Student: What surface does the binder cover?

Tutor: A patch of helices, strand edge and loops on the pyruvate/ketoisovalerate oxidoreductase catalytic domain-containing protein from Olavius sp. associated proteobacterium Delta 1. Every structure and outcome here is computed, and none is measured.

Student: The target sequence is: MIEISFNGRGGQGVVIASQILGTAFFKAGYYPQCYSVFGGERRGAPLASFLRVDNQKILLKCEIKHPNELLCFDDSLFDPQEVRAQLLPGGSILINTRKGPEVFSDLARDFKVGIIDGLAVSHNVGLGGFFNTIMVGAYGAFTGNIGLDPIVEAVMEMAPVKPELNADGSRAAFEGVTIVEPTNPTGGAHG

The starting minibinder, our first baseline, is: QKSISLNFEGPEEMIDPMKKFRELLRELAGKKSEEEVKEILKEEFAKSPLADSVDFYVDQYFN

Co-folded model of the target and the binder:
Amino acid sequence: MIEISFNGRGGQGVVIASQILGTAFFKAGYYPQCYSVFGGERRGAPLASFLRVDNQKILLKCEIKHPNELLCFDDSLFDPQEVRAQLLPGGSILINTRKGPEVFSDLARDFKVGIIDGLAVSHNVGLGGFFNTIMVGAYGAFTGNIGLDPIVEAVMEMAPVKPELNADGSRAAFEGVTIVEPTNPTGGAHG
Amino acid sequence: QKSISLNFEGPEEMIDPMKKFRELLRELAGKKSEEEVKEILKEEFAKSPLADSVDFYVDQYFN
Repeated sequence: MIEISFNGRGGQGVVIASQILGTAFFKAGYYPQCYSVFGGERRGAPLASFLRVDNQKILLKCEIKHPNELLCFDDSLFDPQEVRAQLLPGGSILINTRKGPEVFSDLARDFKVGIIDGLAVSHNVGLGGFFNTIMVGAYGAFTGNIGLDPIVEAVMEMAPVKPELNADGSRAAFEGVTIVEPTNPTGGAHG
Repeated sequence: QKSISLNFEGPEEMIDPMKKFRELLRELAGKKSEEEVKEILKEEFAKSPLADSVDFYVDQYFN
């Protein structure tokens, strides 16, 4: 079973991204379960959405407390101590960020870390700063859990606005992920 | 605590609402202001899984 947390802010399309990825897994022959946590959400407030994926129907009713995969839509919410508390040991995290990979090298000692500049990709494909489908495309490349074709199919079906541009964003993102190399522990011991 | 659990186990619950949303948004956008479009769609889809996504899609349509 794959358990994914989608962390971001209101207005970033986090819930939509989790539903698109869940639909992509369904089209690929898996069983998704998607839910979101709202607490009087306003634009800009922190929020989370969650996705379970398995090869059989999911009967779980409990909240995901320790996902094995984490998508960070907003690097202003990124806190490595919170990531270590939430993410399962040996888990994976994908971060939407304009920062260089060196910022995340310490975290990469404990987790698989990927980064993408979702805003740059969104502008390059003509999405004008709307990056949620870019994060979905980046997930596929980063984890290898799902291919590009079911992602594109889900985007085309689930994006009521600019479906072709959103699909182009997912395609571009599939080649836009940087895997962060872990820092040398002796080199970083005092830093 | 405000928690809304969207139990999504397949796309079928989203396909028909999404088609209706797309059609209505396109129709209203030719006739109404962005603010009016948001108000109408929020009311029309208030009991839908799309309820919390209206502002995002309308913003993307006009920008």

Would the p.Tyr57Lys + p.Tyr61Met variant lose grip?

Tutor: Yes, its predicted grip loosens sharply, leaving no reliable pose. In the baseline's third helix, Tyr57 lies against target Ile16, Pro160 and Val161 and hydrogen-bonds to the Met158 backbone, while Tyr61 touches target Val161. A charge may suit that greasy patch poorly, but neither edit is isolated.

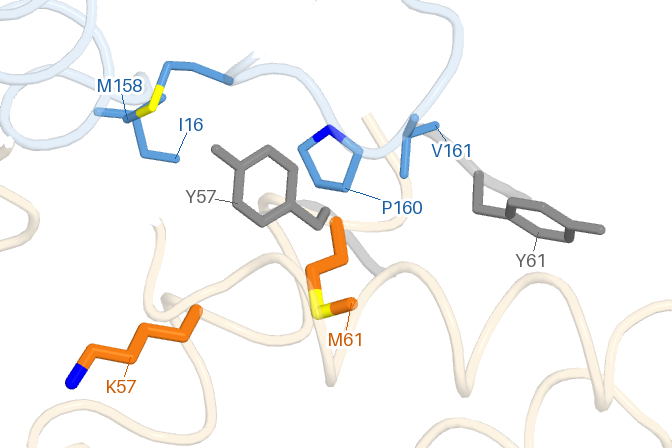
p.Tyr57Lys + p.Tyr61Met overlaid on the baseline pose near Ile16, Met158, Pro160 and Val161, with old side chains gray, new ones orange and target residues blue. The close-ups each come from a single predicted structure, whose polar contacts are dashed; some don't hold up in repeat predictions, and the text doesn't count them.

Student: What is the expected affinity change for p.Ser3Lys?

Tutor: None to speak of. This loop position hydrogen-bonds to target Phe38 backbone to backbone, which either side chain allows.

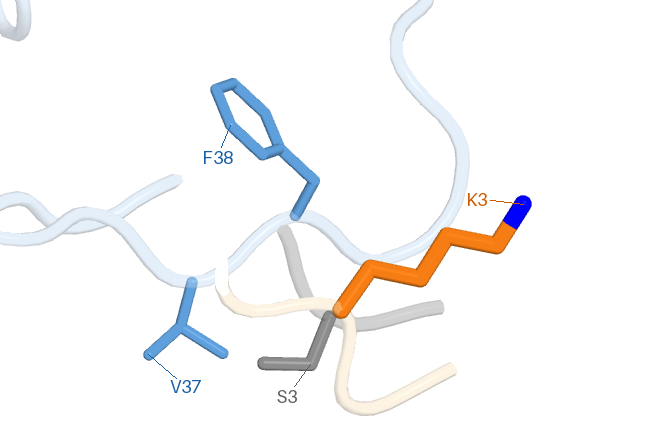
p.Ser3Lys beside target Val37 and Phe38.

Student: Is binding preserved with p.Tyr57Asn?

Tutor: No, predicted binding falls steeply, and the pose becomes uncertain. Small, polar asparagine probably cannot replace the ring's cover over target Ile16, Pro160 and Val161.

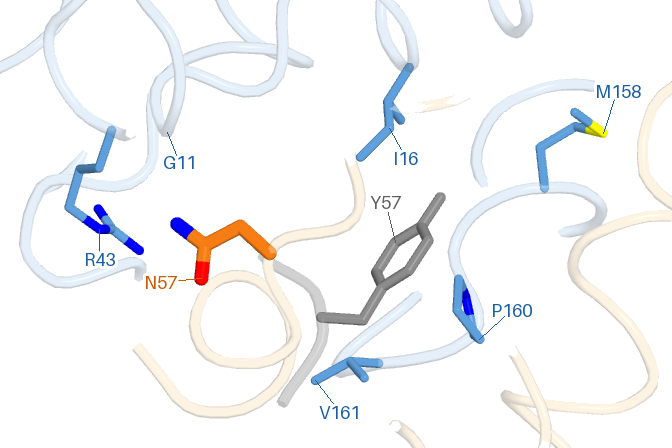
p.Tyr57Asn overlaid on the baseline pose near target Ile16, Pro160 and Val161.

Student: Would p.Lys2Tyr + p.Arg22Lys + p.Tyr57Thr + p.Asp59Glu lose grip?

Tutor: Yes, its modelled grip loosens, without a dependable pose. Besides replacing Tyr57, it alters Arg22, which bonds from the first helix to the target's Glu157 and Ala159 backbones, and Asp59, which pairs with target Arg43. Binder Lys2 only grazes target Phe38. The blame cannot be divided.

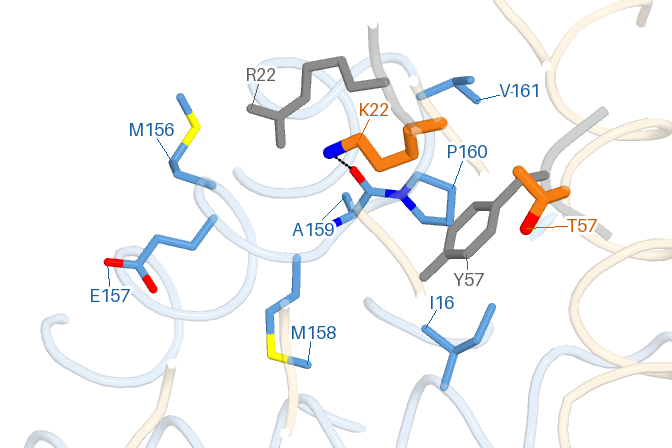
p.Arg22Lys and p.Tyr57Thr near target Ile16, Glu157, Ala159 and Pro160.

Student: What affinity change is expected for p.Asn7Met?

Tutor: Hardly any. The loop's asparagine skims target Cys34, whereas methionine rests on target Gln33 and Tyr35. Binder Phe8 meanwhile leaves target Gly22, perhaps offsetting the gain.

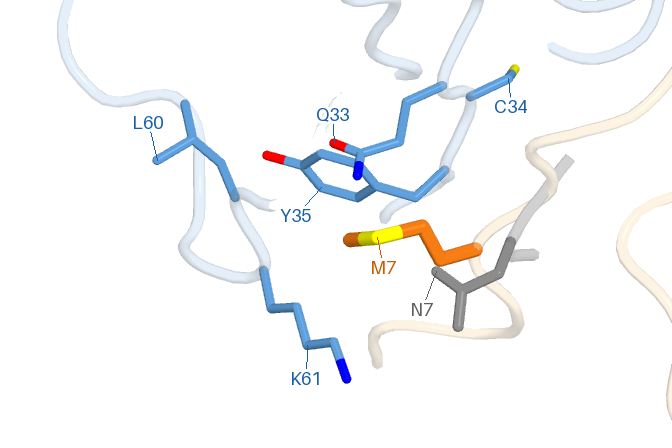
p.Asn7Met beside target Gln33, Cys34 and Tyr35.

Student: Does p.Gln60Val preserve binding?

Tutor: No, predicted binding is greatly reduced, with no trustworthy pose. From the third helix, Gln60 reaches target Phe130 and Val161 and hydrogen-bonds with Lys162 and Asn166. Valine is probably too short, and its branching suits helices poorly.

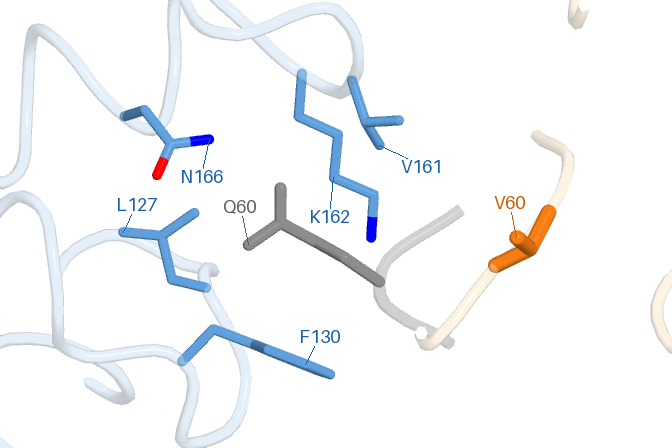
p.Gln60Val overlaid on the baseline pose near target Phe130, Val161, Lys162 and Asn166.

Student: Would p.Lys2Glu + p.Phe8Asp + p.Arg22Asn + p.Asp52Gly loosen the grip?

Tutor: Yes, in the prediction, and its placement is unclear. The binder gives up Phe8's ring against target Gln19, Gly22, Thr23 and Cys34, Arg22's long reach, and Asp52's side chain against target Phe38. Any of these, or the charge reversal at binder position 2, could matter.

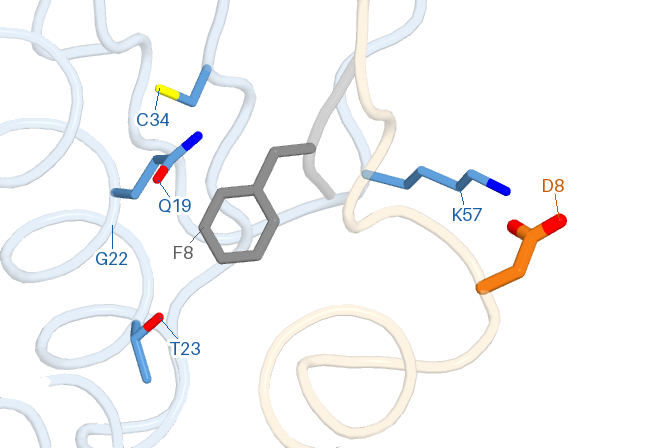
p.Phe8Asp overlaid on the baseline pose near target Gln19, Gly22, Thr23 and Cys34.

Student: What is the expected change for p.Ser3Lys + p.Asn7Ile?

Tutor: An increase in affinity, making this the baseline. Lys3 keeps the backbone bond and now leans on target Phe38, while Ile7 meets target Gln33. Binder Lys2 gains a salt bridge to target Glu63, and binder Ser5 bonds to target Ser36. Since p.Ser3Lys alone is neutral, Ile7 or the pairing may seat this stretch better along the target's strand.

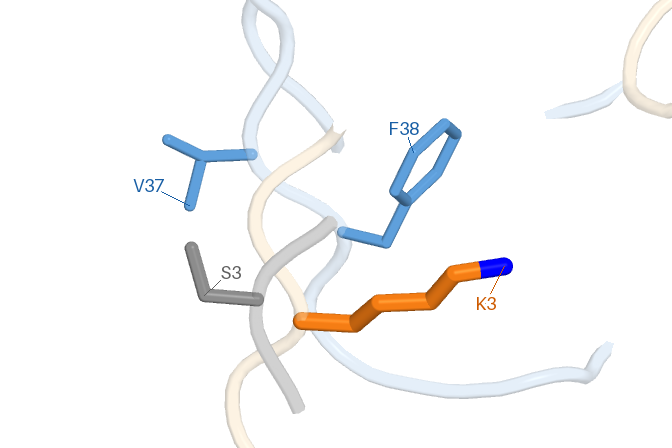
p.Ser3Lys beside target Val37 and Phe38.

Student: Is binding preserved with p.Phe8Val + p.Ile15Val + p.Asp55Asn + p.Asp59Glu?

Tutor: Yes, essentially, by prediction, so the baseline stays. Val8 loses target Gln19 and Met158 but keeps the backbone bond to Cys34. Val15 adds target Met158, Glu59 pairs with target Arg43, and position 55 remains peripheral. Gains and losses may cancel.

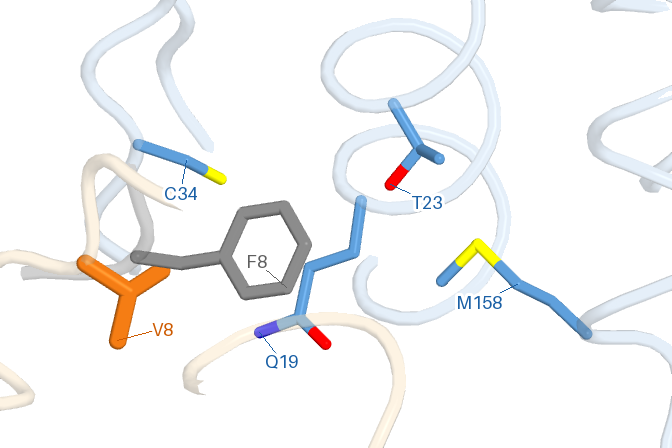
p.Phe8Val near target Gln19, Cys34 and Met158.

Student: Would p.Tyr61Lys lose grip?

Tutor: Yes, its computed grip loosens. Lysine still touches target Val161, but binder Gln60 loses its hydrogen bond to target Asn166. The ring may help position this end of the helix.

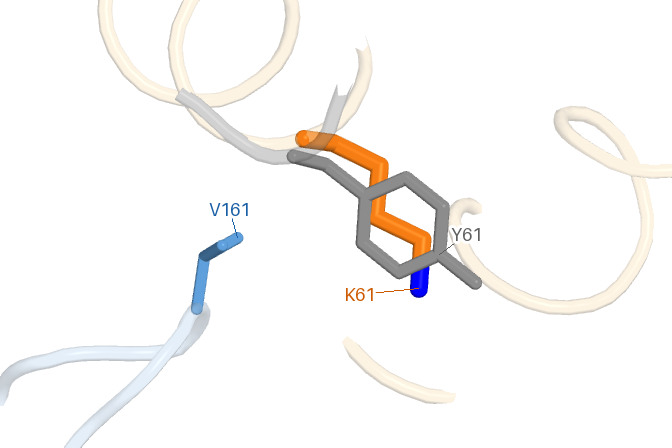
p.Tyr61Lys beside target Val161.

Student: What is the expected affinity change for p.Leu6Val + p.Phe8Tyr + p.Pro11Val + p.Tyr61Leu?

Tutor: A decrease. Val11 and Leu61 keep their predecessors' partners, and Val6 gains a backbone bond to target Ser36. However, binder Ser5 lets go of that residue, and Tyr8 loses target Met158. The loop seems to shift, though no single edit can be blamed.

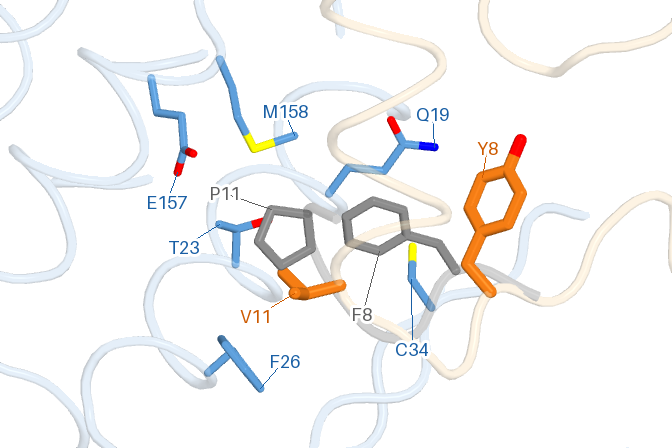
p.Phe8Tyr and p.Pro11Val near target Gln19, Thr23, Phe26 and Cys34.

Student: Does binding survive p.Tyr57Asp?

Tutor: It is predicted to drop heavily, and no pose is convincing. A carboxylate beside target Ile16, Pro160 and Val161 would probably shed water with little in return.

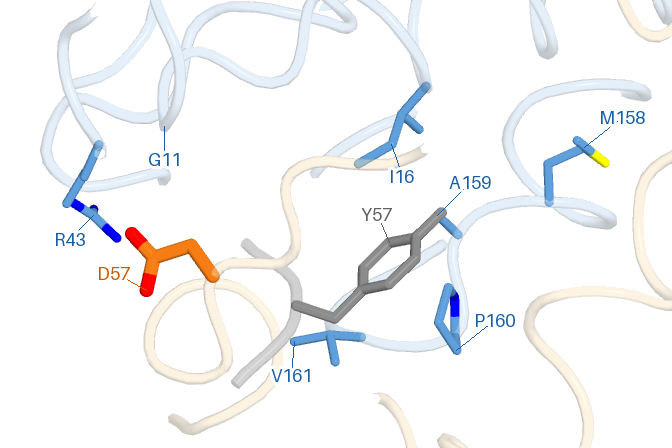
p.Tyr57Asp overlaid on the baseline pose near target Ile16, Pro160 and Val161.

Student: Would p.Gln60Met lose grip?

Tutor: No, its predicted grip tightens, and it becomes the baseline. Methionine gives up the bond to target Asn166, keeps Phe130, Val161 and the backbone bond to Lys162, and also nestles against Lys162. Unlike valine, it offers a nonpolar surface with glutamine's reach, which likely suits these neighbours.

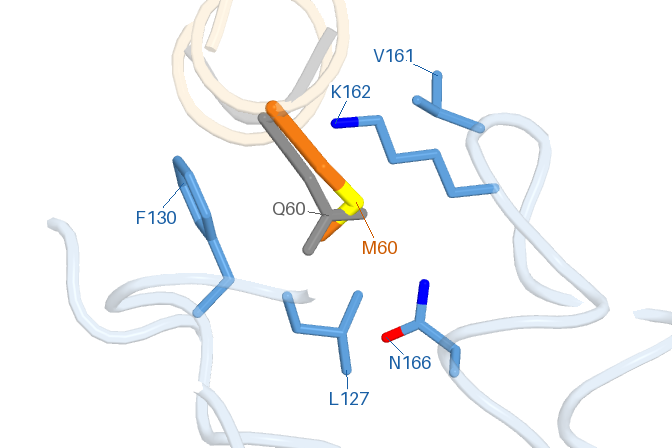
p.Gln60Met among target Phe130, Val161, Lys162 and Asn166.

Student: What affinity change is expected for p.Leu6Pro?

Tutor: An increase, so it is carried forward. Both residues merely brush target Cys34 and Tyr35, so contacts do not explain it. Proline might stiffen the loop in a useful shape.

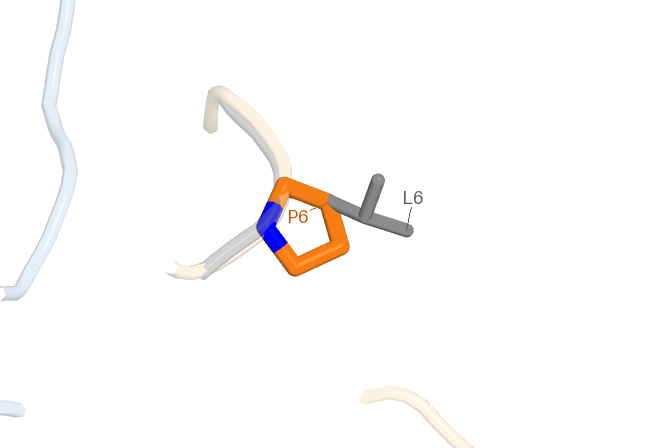
p.Leu6Pro, with no target residue close enough to draw.

Student: Is binding preserved with p.Pro11Phe?

Tutor: No, predicted binding is much reduced. Proline touches target Thr23 and Phe26, and the ring adds Gln19, Gly22, Pro32 and Cys34. But binder Phe8 loses target Gln19 and Met158, so the two rings may compete. The contacts do not account for so large a drop.

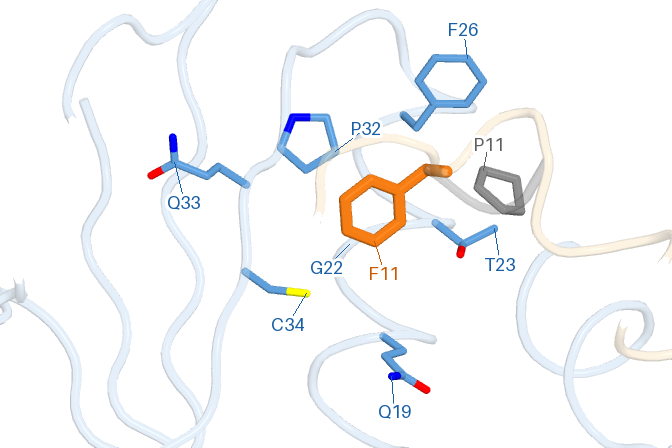
p.Pro11Phe among target Gln19, Gly22, Thr23, Phe26, Pro32 and Cys34.

Student: Would p.Pro11Phe + p.Asp52Leu + p.Tyr57Met + p.Tyr61Lys lose grip?

Tutor: No, its modelled grip tightens, and all four edits enter the baseline. Phe11 makes the same broad contact as before. Leu52 lies against target Val15 and Phe38, where aspartate only skimmed Phe38. Met57 retains just target Pro160 but stays nonpolar, and Lys61 keeps target Val161. Phe11 and Lys61 each hurt alone on earlier baselines, so context evidently matters. Leu52's greasy contact may help, but it is not isolated.

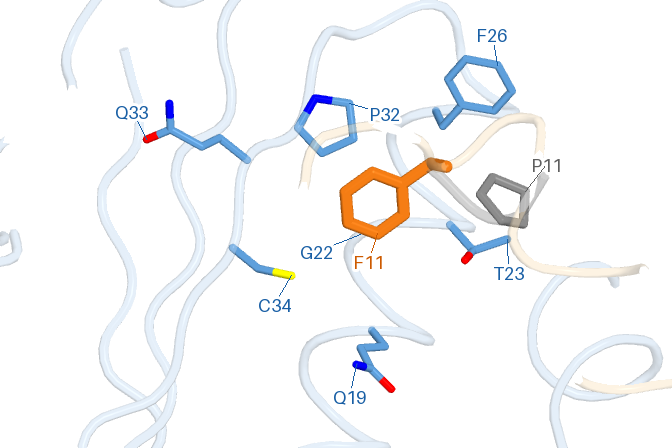
p.Pro11Phe among target Gln19, Gly22, Thr23, Phe26, Pro32 and Cys34.

Student: What is the expected affinity change for p.Ile15Val?

Tutor: None worth noting, and the baseline stands. Both side chains touch target Glu157 from the first helix, so the extra carbon seems dispensable.

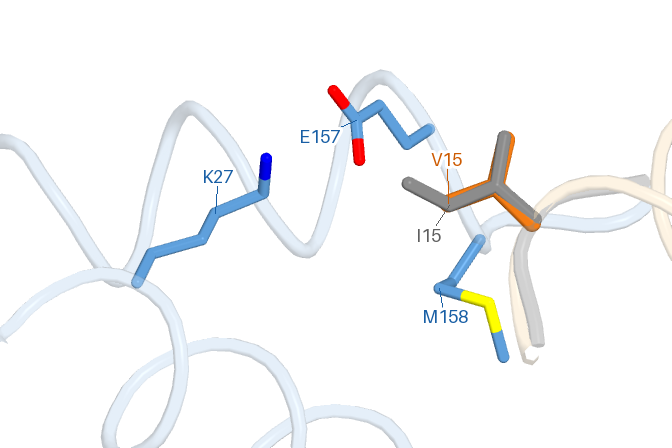
p.Ile15Val near target Glu157 and Met158.

Student: Is binding preserved with p.Ser53Tyr + p.Met60Trp?

Tutor: No, it is predicted to weaken greatly. Tyr53 presses on target Val15 and Ile16, replacing serine's bond to the Ile16 backbone, and Trp60 spreads to target Asn132 and Asn166. Binder Arg22 and Pro49 lose bonds to target Glu157 and Gln19, respectively. Either bulky ring might pry the binder out of position.

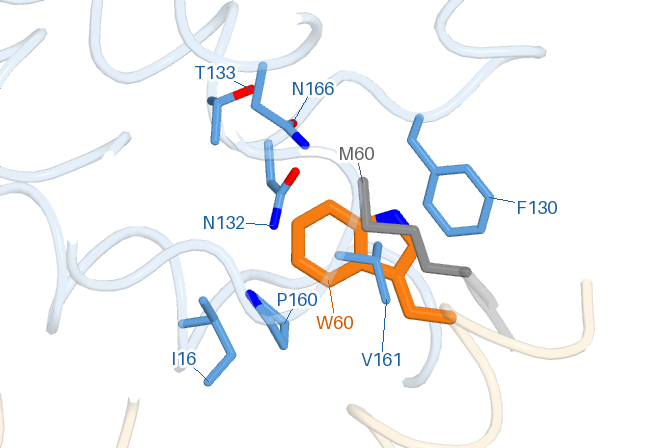
p.Met60Trp among target Phe130, Asn132, Pro160, Val161 and Asn166.

Student: Which design is best overall?

Tutor: The one carrying p.Ser3Lys + p.Leu6Pro + p.Asn7Ile + p.Pro11Phe + p.Asp52Leu + p.Tyr57Met + p.Gln60Met + p.Tyr61Lys. It is predicted to bind far better than the start, with a confidently modelled interface.

Its sequence is: QKKISPIFEGFEEMIDPMKKFRELLRELAGKKSEEEVKEILKEEFAKSPLALSVDFMVDMKFN

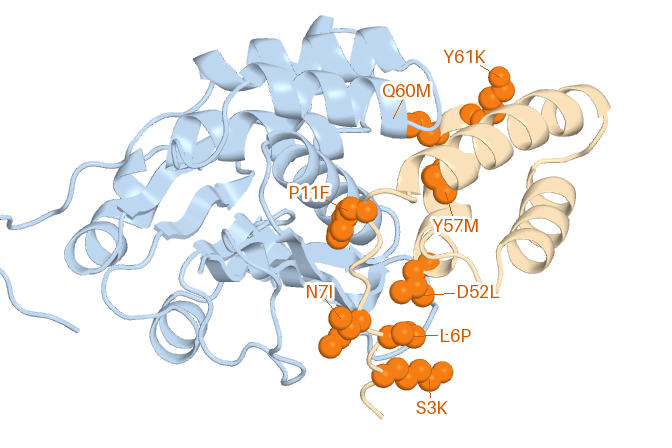
The final complex, with the target pale blue, the binder pale orange and side chains differing from the start as orange spheres.

Student: So what does this target want?

Tutor: The predictions favor an extended segment whose backbone, at binder positions 3, 5 and 8, pairs with target Phe38, Ser36 and Cys34, with proline at 6. They also favor nonpolar cover for the target's Phe130, Pro160 and Val161: tyrosine or, in combination, methionine at binder 57, and a long, unbranched methionine at 60.

The best design also keeps binder Phe56 against target Gly11 to Gly13, Arg22 bonded to the backbone around target Glu157, and Asp59 paired with target Arg43, though none is tested alone. Binder Phe11 and Lys61 are favored only in a package with Leu52 and Met57.

The predictions argue against small polar or charged residues at binder 57, valine at 60, and large rings at 53 and 60 together. Added contact alone does not ensure better predicted binding.